The site on this target, a MafI family immunity protein from Streptomyces, mixes acidic side chains with aromatic and aliphatic ones across helices and loops. A binder has to cover the nonpolar surface while compensating any charged or polar group that it pulls out of water.

Target sequence: MTDHPLASSWTTTRNHLTAAMSCLTETAEIDPSGVQEWLDHNELGLAFDDLVDLGHDRELPPAFWQHLDEAAREMNLYSAALDKPHITSADLCRRHIAAASESNDTTR

The starting design is a 74-residue minibinder, with two helices joined by a long loop: SEADRRRYRQGERALRRTLAEVEALLAAGPDAPEPEPTLDRGPPAPYSNGLKAAIVRFKNVARIFERFLERLRQ

Co-folded model of the target and the binder:
């Protein structure tokens, strides 16, 4: 069944994760095959985890974190549920987004 | 380091989650209904079933965790 009720959401999430992967590979010489394997198996959350893990120690363009933020929002990873998978990755992503906003908010 | 500690906990949770999925499918047997896809996990690949997909997920999480642990030793 190609018309699953969540198919639109999965496509949106996959597009953001793919864009983040492109930012990473364009900025650093990193083998993306692990992330691609997660995407090939429809493990969107694990692809997100892997990308956050690969990117958090690097100097990356804001677009990388912005795409991951959009994916996290689409997957509802920012909900208050304490046992939700990927909560550590989502928290780290949110921190990078917040840090970028503080840098842009210097004139008030 | 704080970042290393956070990554360790993330890997540990992923390992536990994926292993628990394999164990649940083994306990439920071949007649158990397949789990519903979620926002963060779509349907398994066309050539796999729920158990095979769970095993692949566990193996991949374990591989990523092993690479992380190897980096910590350096």
């Amino acid at each position: 069944m190609t018309d699953h009720p969540l198919a639109s959401s999965w496509t949106t999430t996959r597009n953001h994760l793919t864009a983040a992967m492109s930012c990473l590979t364009e900025t650093a010489e990193i083998d993306p095959s692990g992330v691609q394997e997660w995407l090939d198996h429809n493990e969107l959350g694990l692809a997100f985890d892997d990308l956050v893990d690969l990117g958090h120690d690097r100097e990356l363009p804001p677009a990388f974190w912005q795409h991951l933020d959009e994916a996290a929002r689409e997957m509802n990873l920012y909900s208050a549920a304490l046992d939700k998978p990927h909560i550590t990755s989502a928290d780290l992503c949110r921190r990078h987004i917040a840090a970028a906003s503080e840098s842009n908010d210097t004139t008030r | 380091s704080e970042a290393d500690r956070r990554r360790y906990r993330q890997g540990e949770r992923a390992l536990r989650r994926t292993l628990a999925e394999v164990e649940a499918l083994l306990a439920a047997g071949p007649d158990a209904p397949e789990p519903e896809p979620t926002l963060d996990r779509g349907p398994p690949a066309p050539y796999s079933n729920g158990l095979k997909a769970a095993i692949v997920r566990f193996k991949n999480v374990a591989r990523i965790f092993e690479r992380f642990l190897e980096r910590l030793r350096q």

All structures and binding effects here come from computation, and none from measurement. The starting design, which has no reliably predicted position on the target, is the first working design.

## Mutant 1: R41V

Change: R41V, in the binder's loop. Predicted effect on its hold on the target: looser. A long cationic side chain becomes short and nonpolar, but neither version docks convincingly, so contacts cannot explain the loss.

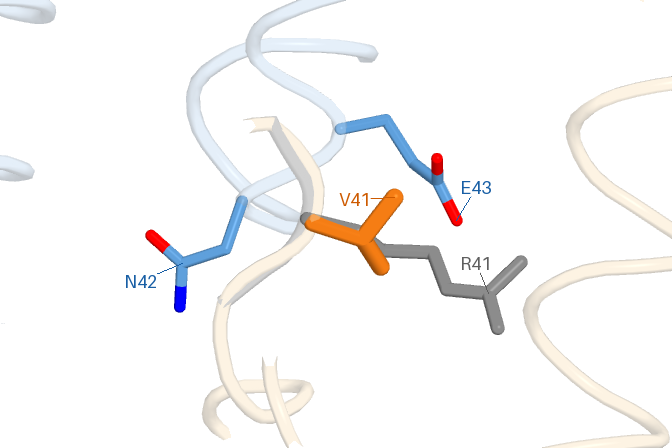
R41V with target Asn42 and Glu43; the old side chain is gray, the new one orange and the target's residues blue. Here and below, any dashes link polar atoms that lie close in one sampled model; some don't hold up in repeat predictions, and the text doesn't count them.

## Mutant 2: R7K, R17K, L39M, V56I

The R7K, R17K, L39M, V56I mutant should bind less avidly than the working design. These conservative substitutions span helix 1 (positions 7 and 17), the loop (39) and helix 2 (56). Placement stays uncertain, and none can be blamed individually.

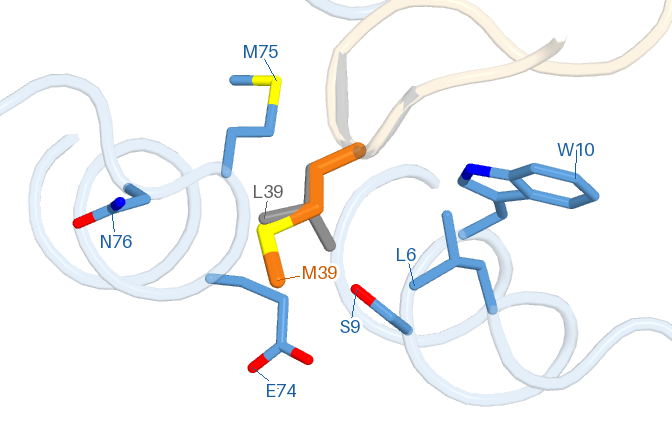
L39M with target Leu6, Ser9, Trp10, Glu74, Met75 and Asn76.

## Mutant 3: A3D

Benchmarked against the working design, A3D ranks about equally for predicted binding. A carboxylate near the start of helix 1 leaves the binder still without a settled position.

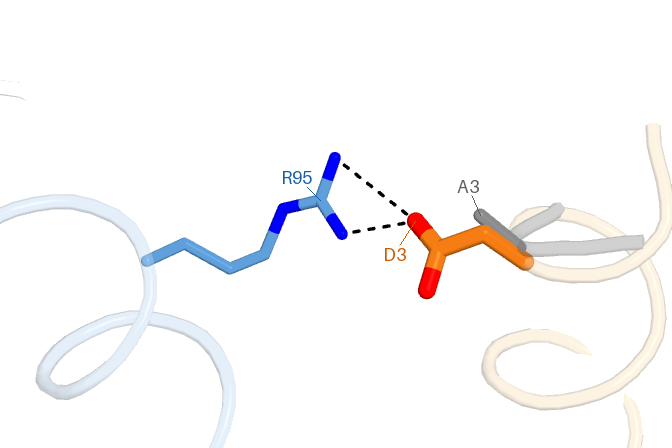
A3D with target Arg95, the old binder laid onto the new pose.

## Mutant 4: P43F

The binder is altered by P43F, and its modelled grip stays about as it was. An aromatic side chain replaces a rigid loop proline, with no dependable contacts for either.

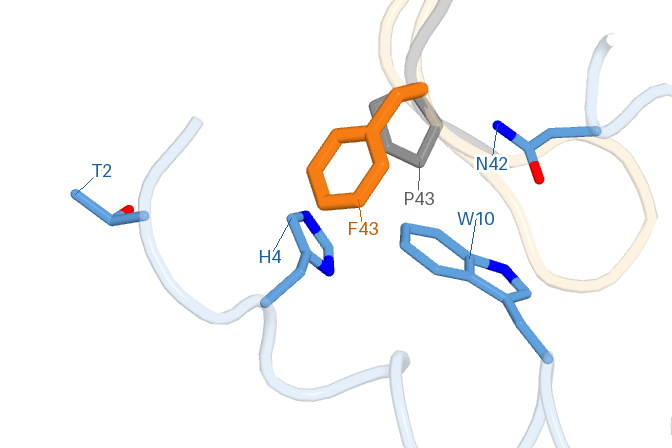
P43F with target Thr2, His4, Trp10 and Asn42.

## Mutant 5: V56D

Change: V56D, in helix 2. Computed effect on the hold: neither noticeably tighter nor looser. Where valine has no assignable partner, Asp56 rests against target Trp38. An aromatic surface probably offers a carboxylate little in exchange for lost water.

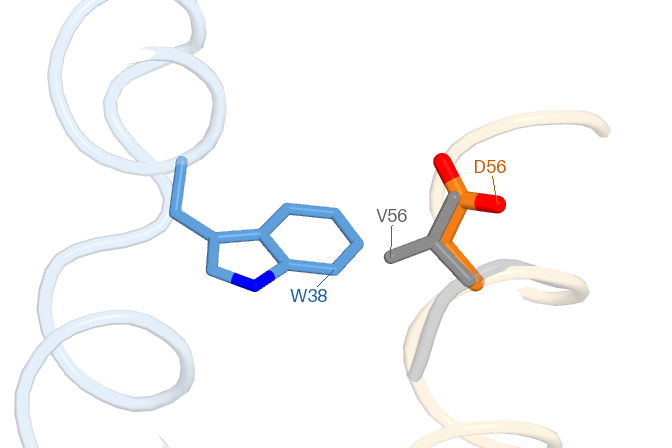
V56D with target Trp38, the old binder laid onto the new pose.

## Mutant 6: R41T

The R41T mutant is expected to bind less avidly than the working design. No trustworthy pose explains this, but polar threonine, like valine, lacks the length and charge of the loop arginine.

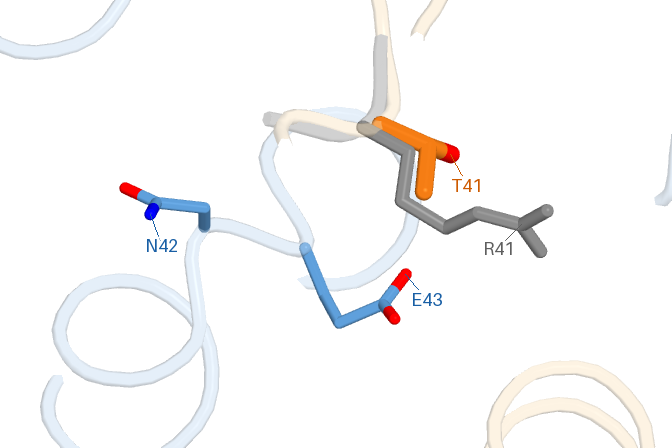
R41T with target Asn42 and Glu43.

## Mutant 7: Q10H, L39N, R57Y, R71H

Against the working design, the Q10H, L39N, R57Y, R71H variant ranks lower for predicted binding. Helix 1 gains an imidazole, the loop loses a hydrophobic side chain and helix 2 loses positive charge. With docking unresolved, the cause remains open.

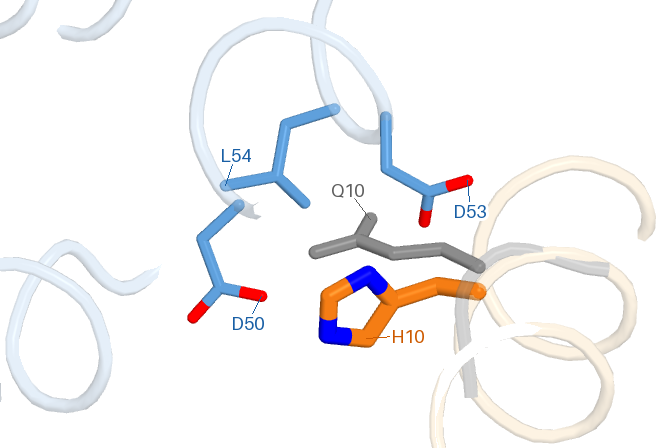
Q10H with target Asp50, Asp53 and Leu54, the old binder laid onto the new pose.

## Mutant 8: V56P

The binder is altered by V56P, which loosens its predicted grip. Neither version yields reliable contacts. Proline lacks the backbone NH used in helical hydrogen bonding, so it may disturb helix 2 in a way that aspartate does not.

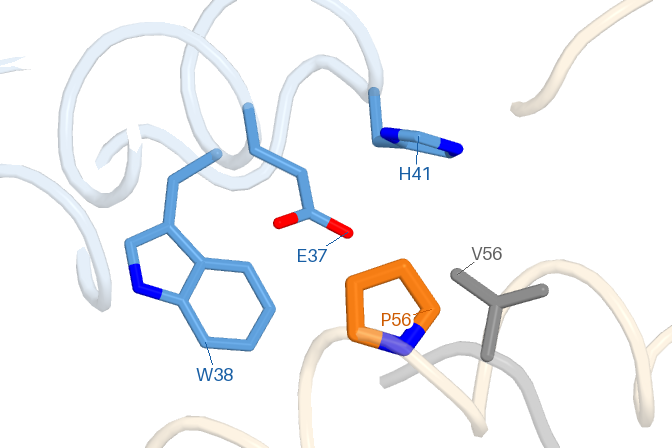
V56P with target Glu37, Trp38 and His41.

## Mutant 9: R17I

Change: R17I, in helix 1. Expected effect on the hold: essentially none. Ile17 lies against target Pro85, whereas the arginine has no defined partner. The nonpolar pairing brings no evident advantage, and the starting sequence remains the working design.

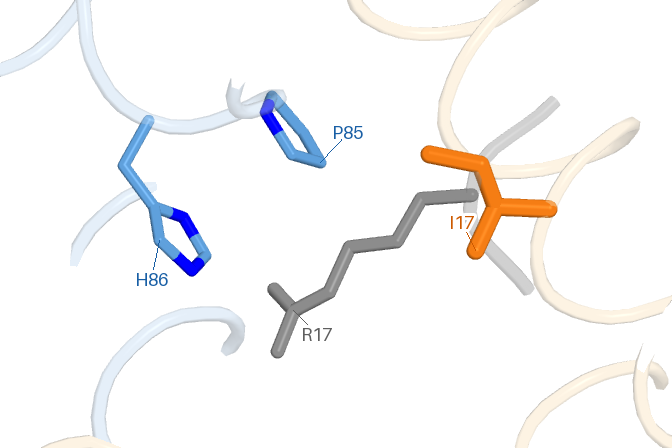
R17I with target Pro85 and His86.

## Mutant 10: N49F

The N49F mutant is predicted to bind far more avidly than the working design. In helix 2, a small amide with no clear partner gives way to an aromatic ring that meets target Met1. Burying nonpolar surface may help seat the binder, though this contact alone hardly explains so large a gain. N49F is carried forward.

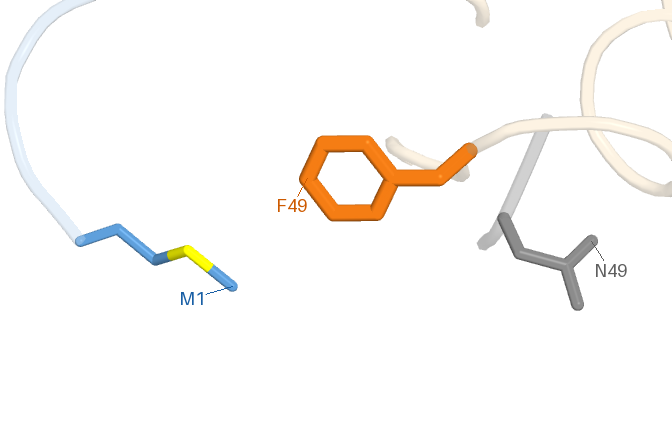
N49F with target Met1, the old binder laid onto the new pose.

## Mutant 11: G11Y, D40E, V56R, I64Y

Benchmarked against the working design, the G11Y, D40E, V56R, I64Y variant ranks higher for computed binding. In helix 1, where glycine has no lasting contact, Tyr11 leans on target Ile87 and hydrogen-bonds to Thr88. In the loop, Glu40 keeps the backbone hydrogen bonds to target Leu44 and Gly45. Its longer side chain leaves target His86 to lie against Met75 and Lys84, forming a salt bridge with the lysine.

In helix 2, Arg56 replaces an unengaged valine, covers target Trp38 and Leu46, and pairs with Asp50. Ile64 sits on target Glu37 and Trp38, whereas Tyr64 meets target Thr88 and hydrogen-bonds to Ser89.

The pose also shifts. Binder Arg7 switches from target Asp50 to Asp91, and binder Arg13 gains target Asp83. Binder Arg6 and Ala14 lose target Asp53 and Leu46, respectively. No single substitution can take the credit, and all four enter the working design.

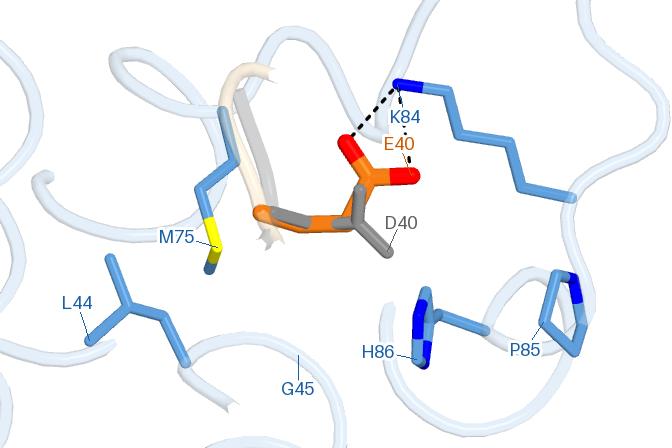
D40E with target Leu44, Gly45, Met75, Lys84, Pro85 and His86.

## Mutant 12: A14R

The binder is altered by A14R, and its predicted grip tightens greatly. The helix 1 alanine only grazes target Asp83 and Lys84. Arg14 extends along target Asp83 and Ile87, forming a salt bridge with the aspartate and a hydrogen bond to Thr88. Its long aliphatic stem and charged tip appear to suit this mixed patch.

Binder Arg57 also settles against target His86, while binder Tyr11 loses target Ile87 and Thr88, and binder Arg7 loses target Asp91. A14R is carried forward.

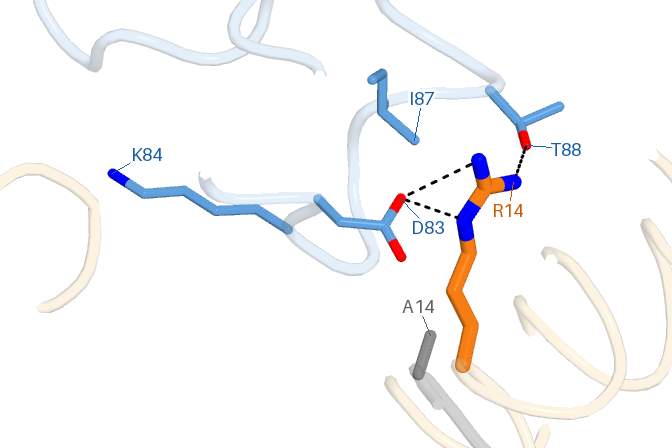
A14R with target Asp83, Lys84, Ile87 and Thr88.

## Mutant 13: R17N

Change: R17N. Predicted effect on the hold: looser. Arg17 now forms a salt bridge with target Asp83 and hydrogen-bonds to its backbone, while the shorter, neutral asparagine scarcely reaches it. Losing these interactions is the likely cost. The earlier tolerance of isoleucine may reflect a binder that had no settled pose.

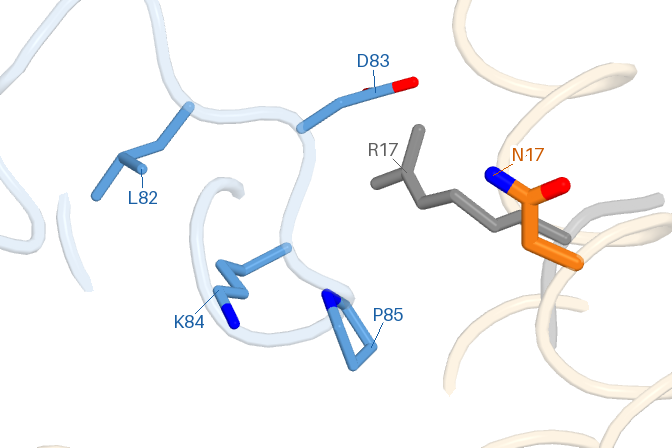
R17N with target Leu82, Asp83, Lys84 and Pro85.

## Mutant 14: R41H

The R41H mutant is expected to bind far less avidly than the working design. Arg41 only brushes target Trp10, Asn42 and Glu43. His41 sits against that glutamate, and binder Arg14 loses its packing with target Asp83. These small changes do not explain the size of the drop. Since valine and threonine also fare worse, longer-range attraction between arginine and the acidic target may matter.

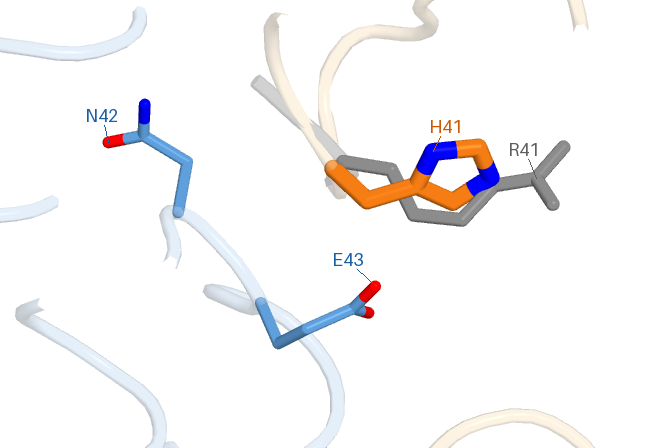
R41H with target Asn42 and Glu43.

## Mutant 15: R14Y, T18L, T38S, K59R

Set against the working design, the R14Y, T18L, T38S, K59R variant ranks far lower for modelled binding. Tyr14 spreads over target Asp83, Lys84, Pro85 and Ile87, hydrogen-bonding to Asp83 and the Lys84 backbone, but forfeits arginine's salt bridge and its bond to Thr88. Leu18 only skims target Pro85, on which threonine rests. Ser38 preserves the loop's backbone hydrogen bond to target Trp10, and position 59 stays unengaged.

Binder Arg7 and Tyr11 regain target Asp91 and Thr88, and binder Ala53 meets target Trp38. Meanwhile binder Arg57, Asn60 and Val61 lose contacts with target His86, Asp49 and Pro85, respectively. Lost charge at position 14 is a plausible contributor, but this mutant does not isolate it.

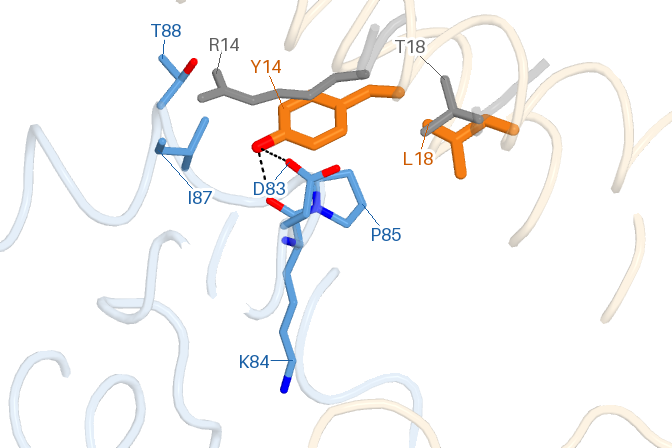
R14Y and T18L with target Asp83, Lys84, Pro85, Ile87 and Thr88.

## Mutant 16: R63L

The binder is altered by R63L, leaving its computed grip much the same. Arg63 in helix 2 forms a salt bridge with target Asp53, and leucine finds no lasting partner. The bridge apparently adds little, perhaps because water competes for both charges. The working design keeps arginine.

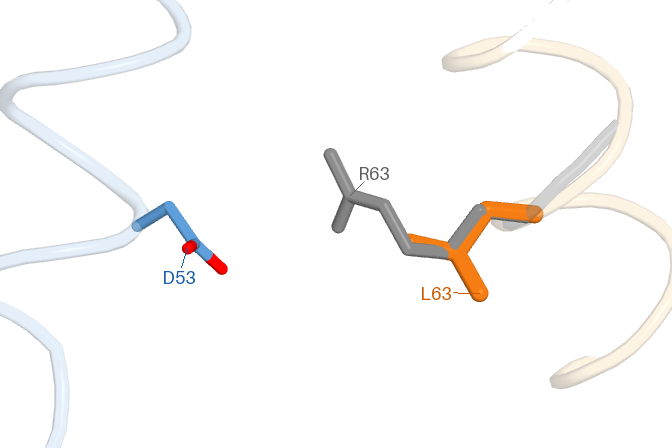
R63L with target Asp53.

## Mutant 17: E40D, R41Q, R56A, Y64F

Change: E40D, R41Q, R56A and Y64F. Predicted effect on the hold: far looser. Asp40 retains the backbone bonds and the contact with target Met75, but trades the Lys84 salt bridge for a hydrogen bond to His86. Gln41 touches and hydrogen-bonds to target Glu43, though without arginine's charge. Ala56 gives up target Trp38, Leu46 and Asp50, and Phe64, lacking the hydroxyl, leaves target Thr88 and Ser89. Binder Arg17 gains packing against target Asp83. The loss cannot be apportioned among the substitutions.

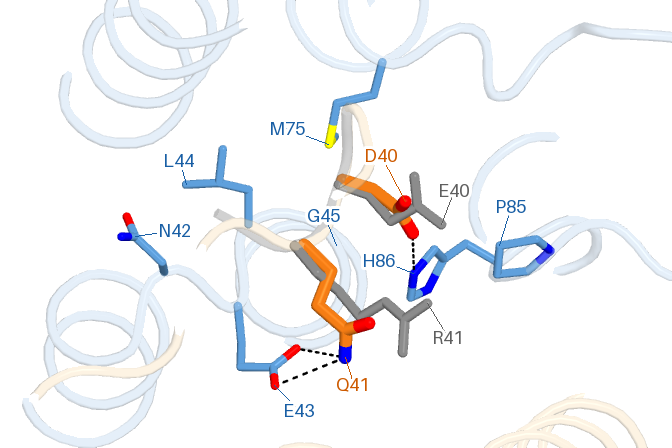
E40D and R41Q with target Asn42, Glu43, Leu44, Gly45, Met75, Pro85 and His86.

## The resulting design

Mutant 12 is the best overall, carrying G11Y, A14R, D40E, N49F, V56R and I64Y. It is predicted to bind far better than the start, through a confidently modelled interface.

Final sequence: SEADRRRYRQYERRLRRTLAEVEALLAAGPDAPEPEPTLERGPPAPYSFGLKAAIRRFKNVARYFERFLERLRQ

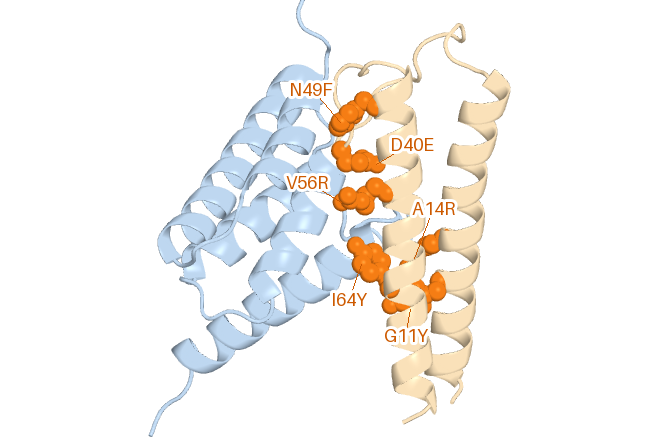
The final complex, with the target pale blue, the binder pale orange and side chains that differ from the start as orange spheres.

## What the predictions favor

The clearest preferences are phenylalanine at binder position 49 and arginine at 14. In the final model, Phe49 lies against target Glu37, Trp38 and His41, while binder Arg13, Arg14 and Arg17 gather their long, cationic side chains around target Asp83.

The binder's loop hydrogen-bonds through its backbone to target Trp10, Asn42, Leu44 and Gly45, and arginine is favored at loop position 41 despite its sparse contacts. Binder Glu40, Arg56 and Tyr64 offer an acid to target Lys84, a base to Asp50 and a hydroxyl to Ser89, although they are supported only as part of a group.

The predictions argue against proline at binder position 56, a short neutral residue at 17 once it engages the target, and valine, threonine or histidine at 41. They also caution against judging by contacts alone, since the salt bridge from binder Arg63 can be removed with little computed effect.